# Nanobody mutations against a plastocyanin-like domain-containing protein

The target is a plastocyanin-like domain-containing protein, or possibly one domain of it: MSMRAFSPSNSTKNIVVSAASQRVNVVNRNSPVTVRIVNNGIATVWLNFGDATVTASLSTSLPIGPGVHEVLTLSPGQDGNLYIAAIAAAATGTIYFTPGEGL

The starting nanobody, numbered sequentially like the target and not by an antibody scheme: QVQLQESGGGLVQPGGSLRLSCIASGRTSDIVFVGWFRQVPGKERTFVSGIFFSGDTRYYVNSVKGRFTISRDRAKNTVYLQMNSLKPEDTAVYYCAALLRYSIHRYWGQGTQVTVSS

Co-folded model of the target and the binder:
């Protein structure tokens, strides 16, 4: 079985990241989704994954450094929605989330 | 369905060293990130260091850069935190946590105490 390159399947979502936790609905589906994450800001962004109530915290969330690209495969929540929350220590740039398949 | 077990904590003098281990069992092939967090009584857990398994990208908070090194041994399903030049402010319970592919939830170990004191 050969590895496939990432194939976008839905429109890119984004968060303009600040010191307040913000979230976006990235995709609704009842199966695993691969998400390409691109931090186009100047500071580390901390991410958390969950339902419509998810929040991100500088202390406990996952870091994505400036200019860093990550690809993660996650299962959506119970209602099929995948939300991603983001926060940074201060206003920075925009972090982008592209749902797709591959990798 | 991953279980994490930390070890390697203990009492050490300032300037000393410890190596923490986070041994994973269960669905370990699905792990995409392991991080170390620490907690002082009465405060929330705080991020210390982490590693993404894709590309081995490593992260450190500023207060531990140059003193702590995160690494992993894929054959042993173990992530290590080498802690050098320990200071009294490093005293805490250290927890490892894992994020798995196909899950939005993190799995936590039980924690290991690190005490830096004369």
């Amino acid at each position: 079985m050969s590895m496939r390159a990432f194939s976008p399947s839905n429109s890119t979502k984004n968060i303009v990241v600040s010191a307040a936790s913000q979230r976006v609905n990235v995709v609704n589906r009842n199966s695993p989704v691969t998400v390409r994450i691109v931090n186009n800001g100047i500071a580390t962004v901390w991410l958390n994954f969950g339902d419509a109530t998810v929040t991100a915290s500088l202390s406990t969330s996952l870091p994505i450094g400036p200019g860093v690209h990550e690809v993660l495969t996650l299962s959506p929540g119970q209602d099929g929605n995948l939300y991603i929350a983001a926060i940074a220590a201060a206003a920075t740039g925009t972090i982008y989330f592209t749902p797709g398949e591959g990798l | 369905q991953v279980q994490l077990q930390e070890s390697g904590g203990g009492l050490v003098q300032p300037g000393g060293s410890l190596r923490l281990s986070c041994i994973a069992s269960g669905r370990t092939s699905d792990i995409v990130f392991v991080g170390w967090f620490r907690q002082v009584p009465g405060k929330e857990r705080t991020f210390v260091s982490g590693i993404f398994f894709s590309g081995d990208t490593r992260y450190y908070v500023n207060s531990v850069k140059g003193r702590f090194t995160i690494s992993r041994d894929r054959a042993k399903n173990t992530v290590y935190l080498q802690m050098n030049s320990l200071k009294p402010e490093d005293t805490a319970v250290y927890y490892c946590a894992a994020l798995l592919r196909y899950s939005i939830h993190r799995y936590w170990g039980q924690g290991t105490q690190v005490t830096v004191s004369s």

All structures and binding effects here are computed predictions, and experiments could show something different.

## Round 1: S103V

The starting design is the first incumbent, the design against which a variant is judged. Its S103, in CDR3, just grazes target L74 and S75. Mutating it to valine is predicted to diminish binding sharply, and the model can no longer place the nanobody reliably. Such light contacts don't explain the loss, though a β-branched side chain may disturb the loop's shape.

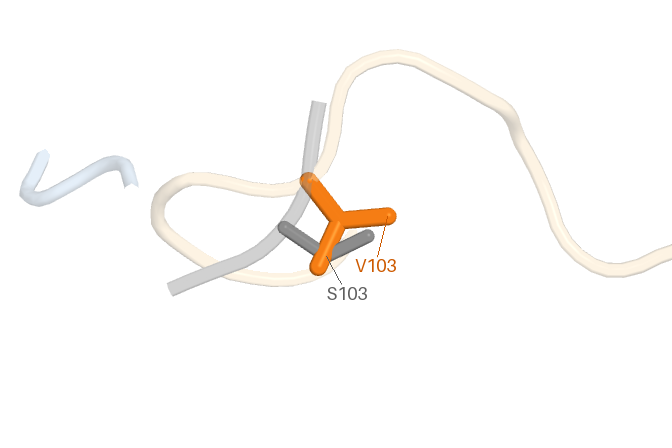
S103V laid onto the incumbent's pose with no target residue near enough to draw; in all close-ups the old side chain is gray, the new one orange and target residues blue. Only one of the repeated predictions is pictured each time, with dashes for its possible hydrogen bonds; the discussion ignores those that don't recur across predictions.

## Round 2: T57E and Y59M

Both mutations fall in CDR2. Binder T57 brushes target E70, while binder Y59 lies against target P63 and I64 and hydrogen-bonds to the backbone of G65. Predicted affinity decreases steeply, with no dependable binding mode. The new glutamate could repel E70, and methionine lacks tyrosine's ring and hydroxyl, but the two effects cannot be separated.

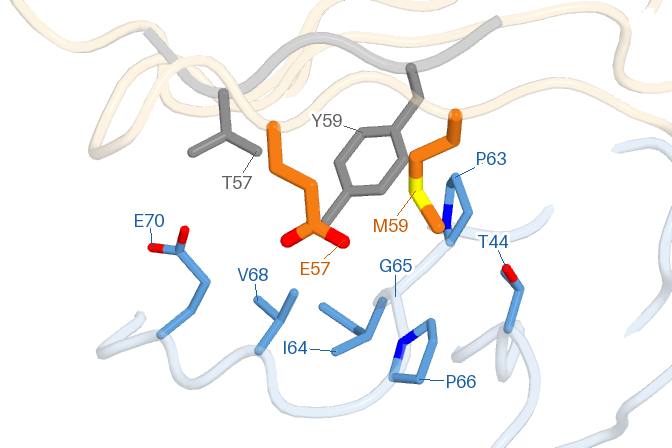
T57E and Y59M, with target P63, I64, G65, V68 and E70.

## Round 3: L100E

L100, in the binder's CDR3, makes no persistent contact with the target. A glutamate here is expected to hurt badly, leaving the docking uncertain. No lost contact accounts for this. Perhaps the leucine supports the loop, or a negative charge is poorly accommodated here.

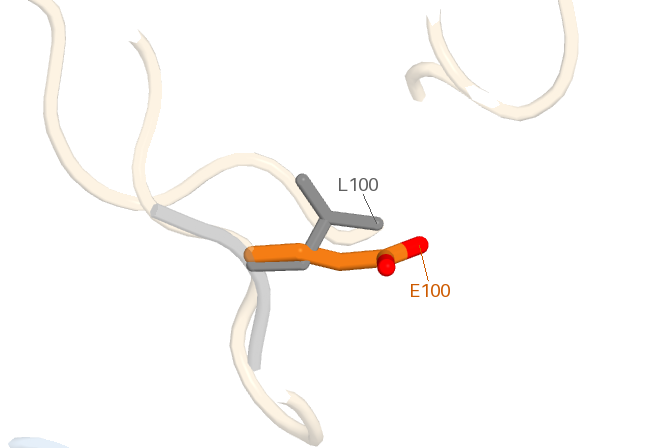
L100E, with no target residue near enough to draw.

## Round 4: F52S

The ring of F52, in CDR2, rests on target L62, I64 and E70. Serine is expected to reduce affinity greatly, and no credible complex emerges. A small polar side chain probably leaves this largely hydrophobic stretch of target strands uncovered.

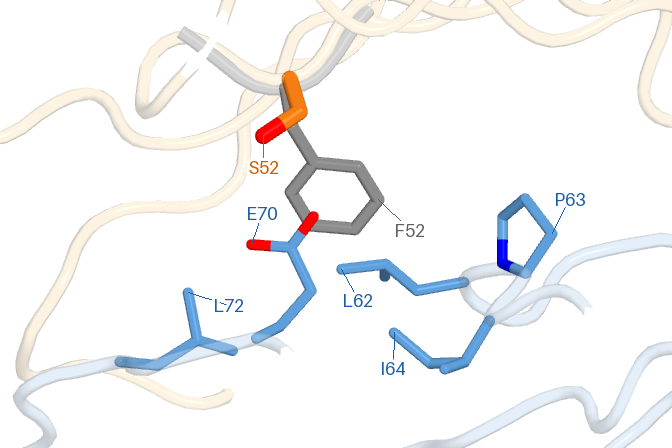
F52S laid onto the incumbent's pose, with target L62, P63, I64, E70 and L72.

## Round 5: F52A

This round replaces the same binder ring, over target L62, I64 and E70, with a methyl group. Predicted affinity decreases by a wide margin, and the pose is again unresolved. Since nonpolar alanine fails as serine does, the missing bulk looks more important than serine's polarity.

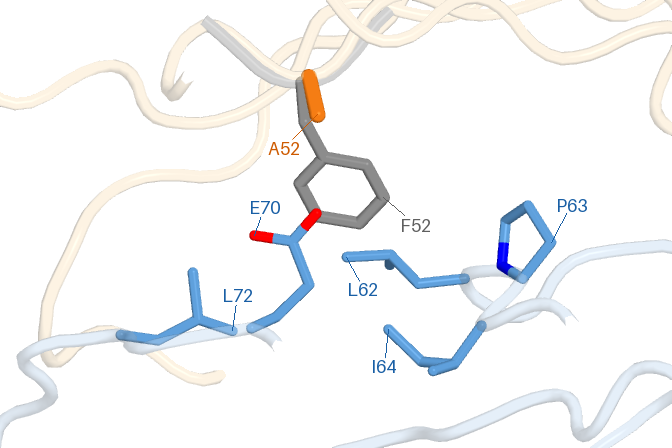
F52A laid onto the incumbent's pose, with target L62, P63, I64, E70 and L72.

## Round 6: Y59L

Binder Y59, which covers target P63 and I64 and bonds to the G65 backbone, now becomes leucine with no other change. The mutation is predicted to diminish binding severely, and the nanobody finds no trustworthy position. Hydrophobicity alone seems insufficient: leucine offers neither a flat face for the proline nor a hydrogen-bonding group.

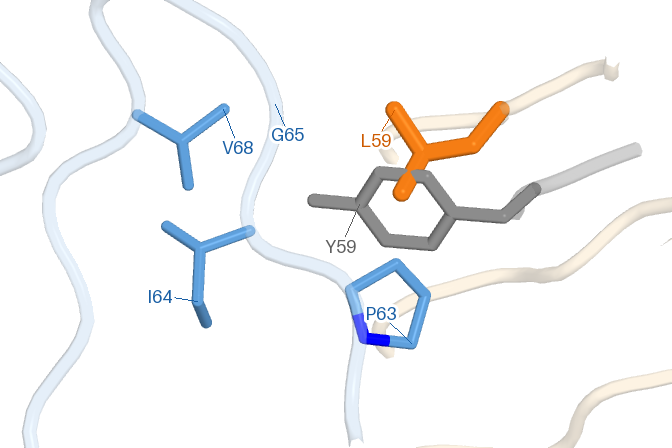
Y59L, with target P63, I64, G65 and V68.

## Round 7: F33V

F33, in CDR1, sits against target L62 and P63. Valine is expected to hurt a great deal, and the model cannot settle on a complex. It is probably too short to reach the surface that the phenyl ring covers.

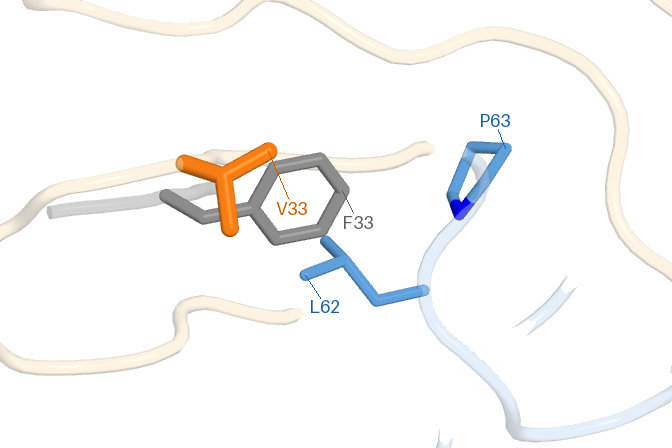
F33V, with target L62 and P63.

## Round 8: F52L

Leucine is a sizeable nonpolar substitute for binder F52 and its contacts with target L62, I64 and E70. It is expected to reduce affinity drastically, with no reliable docking. Taken with serine and alanine, this suggests that the site needs the breadth and flatness of an aromatic ring.

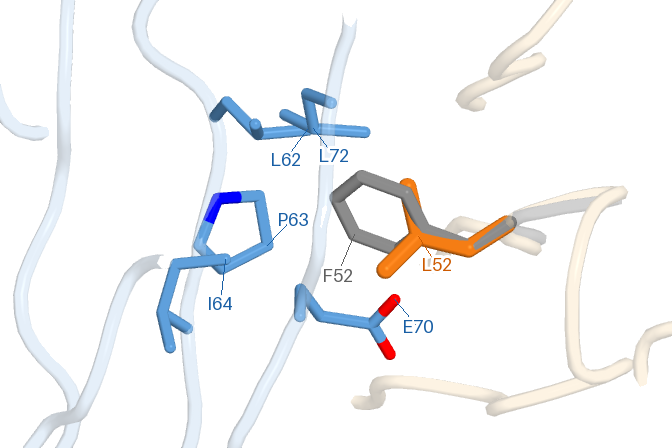
F52L, with target L62, P63, I64, E70 and L72.

## Round 9: Y59F

Only the hydroxyl is removed from binder Y59, the residue that meets target P63, I64 and the G65 backbone. Predicted affinity decreases, though less than with leucine, and the pose is uncertain. The ring apparently does part of the job, with the hydroxyl's likely bond to G65 supplying the rest.

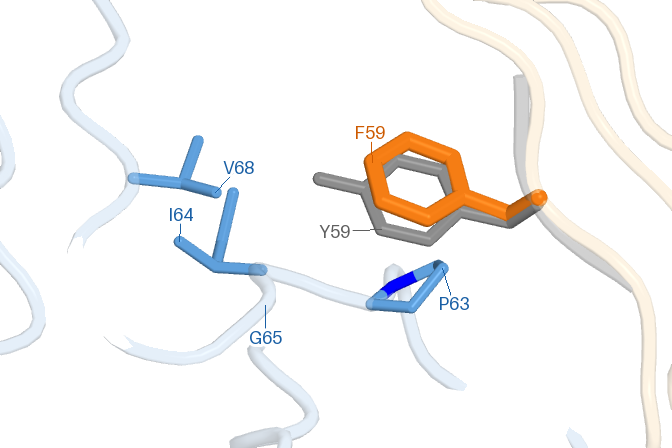
Y59F laid onto the incumbent's pose, with target P63, I64, G65 and V68.

## Round 10: Y59S

Serine keeps a hydroxyl at binder position 59 but drops the ring that lies on target P63 and I64. This is predicted to diminish binding heavily, and no convincing complex forms. On so short a side chain, the hydroxyl presumably cannot reach target G65. The starting design is still the incumbent.

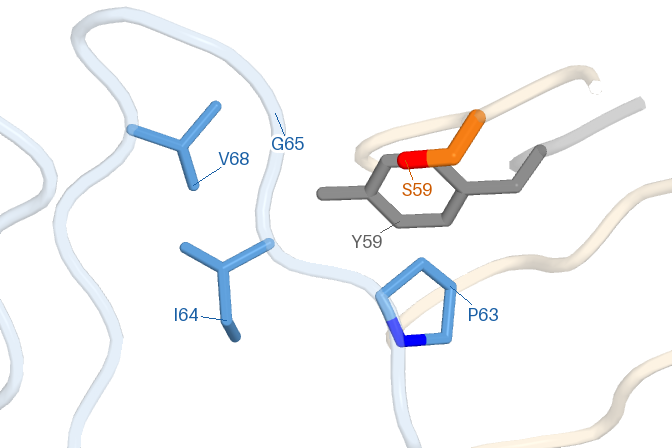
Y59S, with target P63, I64, G65 and V68.

## Round 11: V32Q

V32, in CDR1, leans on target L72. Glutamine here is expected to enhance affinity, and the variant becomes the incumbent.

Q32 keeps the L72 contact, extends to target T73 and hydrogen-bonds to its backbone. Its methylenes can serve as a hydrophobic surface while its amide satisfies an exposed backbone group on the strand, which is the likely benefit. Elsewhere, binder E44 gains contact with target T60, binder L99 reaches target L72, and binder T57 bonds to target E70.

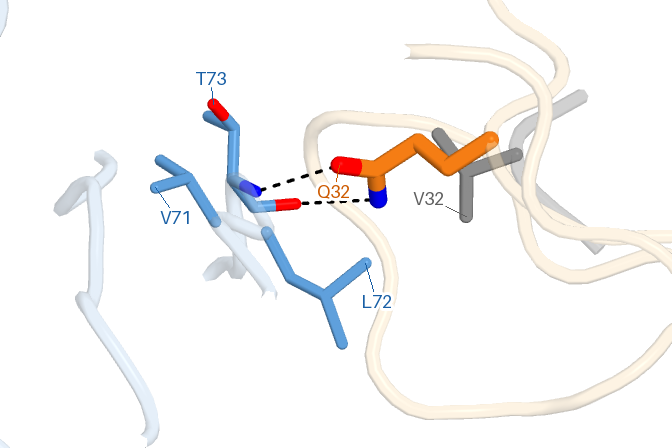
V32Q, with target V71, L72 and T73.

## Round 12: L99W

In the incumbent, L99 of CDR3 touches target L72. Tryptophan is expected to hurt, so leucine stays.

The indole meets target F49 and L62 instead, and binder S54 and R106 gain hydrogen bonds to target E70 and T60, respectively. However, binder Q32 no longer lies against target T73, and binder E44 slides from target T60 to S59. The bulky ring may shift the interface enough to outweigh its new contacts.

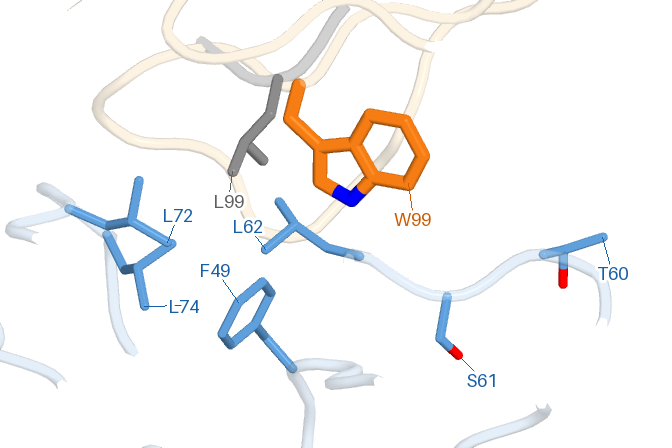
L99W, with target F49, L62, L72 and L74.

## Round 13: G55T

G55, in CDR2, has no side chain and no lasting contact with the target. With threonine, predicted affinity increases, and the mutation joins V32Q in the incumbent.

T55 both rests against target E70 and hydrogen-bonds to it, and binder Y59 also picks up a bond to E70. A small hydroxyl-bearing residue suits a carboxylate, and probably turns an unused position into a useful one.

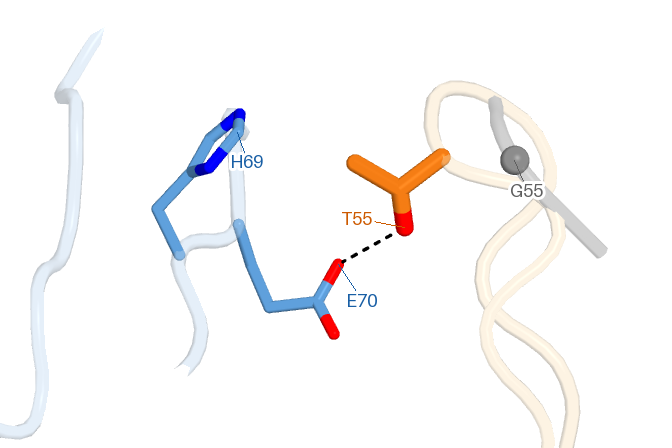
G55T, with target H69 and E70.

## Round 14: T57I

Binder T57 now has only a glancing contact with target E70. Isoleucine is predicted to boost binding and is carried forward.

I57 settles on target V68. It keeps threonine's β-branching but offers a larger nonpolar surface, a plausible match for valine, while binder T55 is available to partner E70. Binder F33 and I104 gain contacts with target P63 and G50, respectively, and binder E44 bonds to target S59. The gain survives some losses: the bonds from binder Y59 to target E70 and from binder Y102 to target S75, and binder L99's contact with target L72.

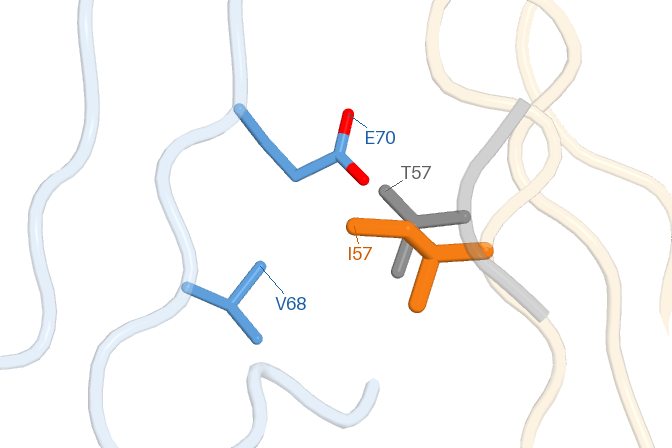
T57I, with target V68 and E70.

## Round 15: Y102F

Y102, in CDR3, lies against target P32 and T73 and makes a main-chain hydrogen bond with the T73 backbone. With phenylalanine, predicted affinity is essentially unchanged, and the incumbent stands.

F102 keeps those interactions and adds a backbone bond to target S75. The ring and main chain seem to do the work here, leaving the hydroxyl dispensable.

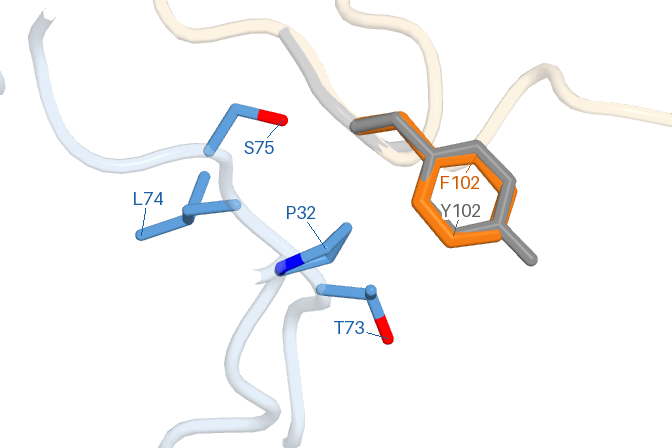
Y102F, with target P32, T73, L74 and S75.

## Round 16: F52Y and Y102F

Binder F52 currently spans target L62, I64, E70 and L72, and binder Y102 meets target P32 and T73. Exchanging their ring types is expected to help, and both mutations enter the incumbent.

Y52 retains I64, E70 and L72, trades L62 for P63 and hydrogen-bonds to the P63 backbone. F102 keeps the tyrosine's contacts. Because Y102F alone was neutral in the same background, F52Y is the likely source of the gain: it preserves the ring that serine, alanine and leucine lacked, and adds a polar anchor.

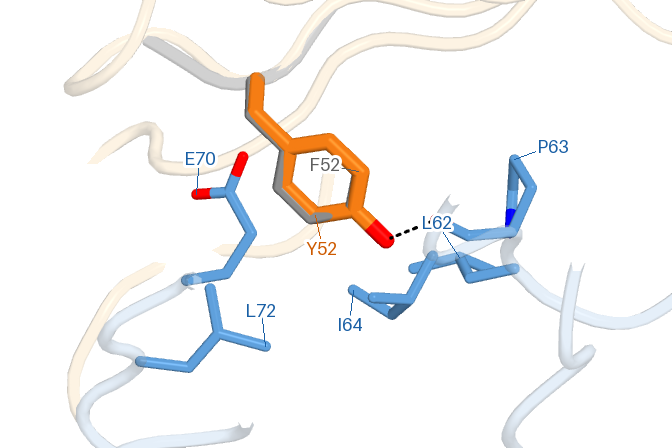
F52Y, with target L62, P63, I64, E70 and L72.

## Round 17: L100W

Binder L100 now skims target T73. Tryptophan is expected neither to help nor to hurt, and is not kept.

W100 also only skims T73, although binder F102 gains a backbone bond to target S75. The extra bulk probably finds little target surface to cover. This position tolerates a large hydrophobic residue, whereas glutamate fared very poorly in the starting design.

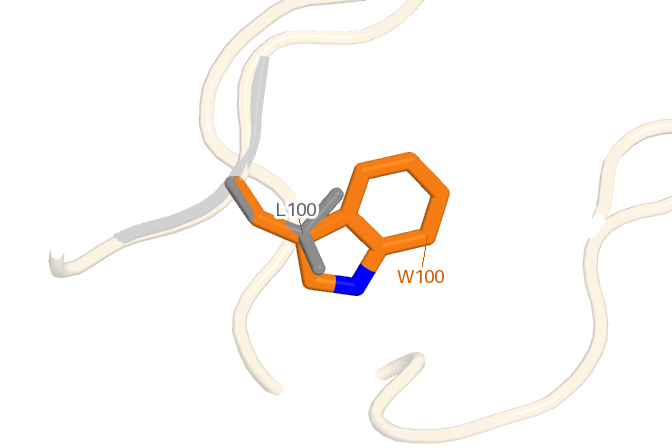
L100W, with no target residue near enough to draw.

## Round 18: R101M

R101, in CDR3, rests against target T73. Methionine leaves predicted affinity about where it was, so the incumbent keeps arginine.

M101 makes the same contact. That suggests the target uses the aliphatic stem of this side chain and has little need for its positive charge.

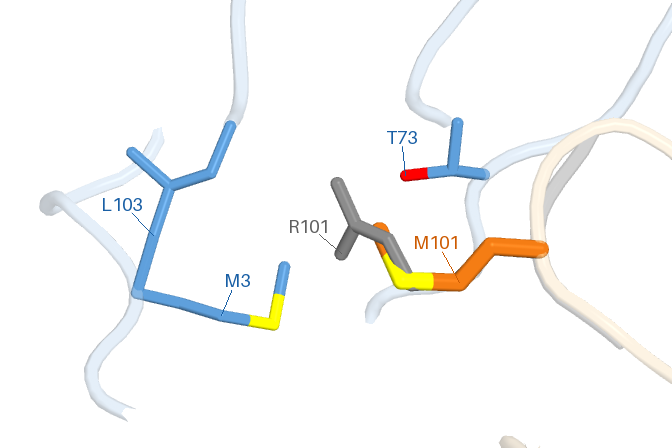
R101M, with target M3, T73 and L103.

## Round 19: Y59Q and L99Y

Binder Y59 covers target P63, I64 and G65 and bonds to the G65 backbone, while binder L99 lightly brushes target F49, L62, L72 and L74. The pair of mutations is expected to reduce affinity greatly and is discarded.

Q59 holds only P63, and Y99 presses on F49 and L62. Binder Y52 shifts from target P63 toward L62, and binder R106 loses L62, although binder F102 gains a backbone bond to target S75. Either mutation could be responsible, since earlier replacements of Y59 and a large ring at position 99 were all unfavorable.

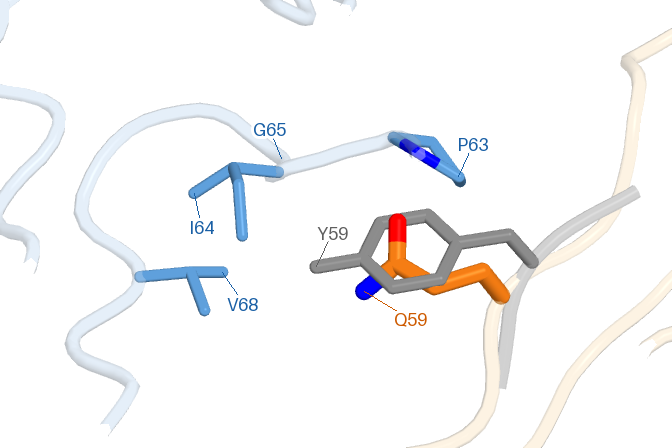
Y59Q, with target P63, I64, G65 and V68.

## The best design and what the target wants

The best design is the incumbent from round 16, carrying V32Q, F52Y, G55T, T57I and Y102F. Its predicted affinity is far higher than that of the start, and its interface is modelled with confidence.

Its sequence is: QVQLQESGGGLVQPGGSLRLSCIASGRTSDIQFVGWFRQVPGKERTFVSGIYFSTDIRYYVNSVKGRFTISRDRAKNTVYLQMNSLKPEDTAVYYCAALLRFSIHRYWGQGTQVTVSS

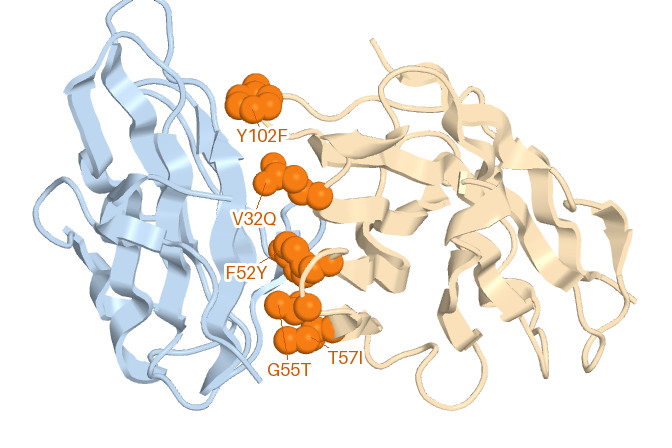
The final complex, with the target pale blue, the binder pale orange and the side chains that differ from the start as orange spheres.

Above all, the predictions favor aromatic rings over the target's L62, P63 and I64. Binder F33, Y52 and Y59 cover this patch, and both tyrosines also hydrogen-bond to the target backbone, at P63 and G65 respectively. Every non-aromatic replacement at these positions is predicted to diminish binding sharply, and even phenylalanine falls short at 59.

Around that core, the predictions favor side chains matched to their immediate neighbors: glutamine at binder position 32 for target L72 and the T73 backbone, threonine at 55 for target E70, and isoleucine at 57 for target V68. In CDR3, either tyrosine or phenylalanine serves at 102, where the main chain pairs with target T73, and either arginine or methionine serves at 101. Binder I104 and R106, along with framework residues F37, E44, T46 and F47, also contact the target, the framework mainly at its S59–T60 loop, but they were never varied.

The changes to avoid, according to the predictions, are loss of the core rings, a bulky aromatic at binder position 99, glutamate at 100 and valine at 103. Glutamate at 57, close to target E70, is also suspect, though it was never tested alone.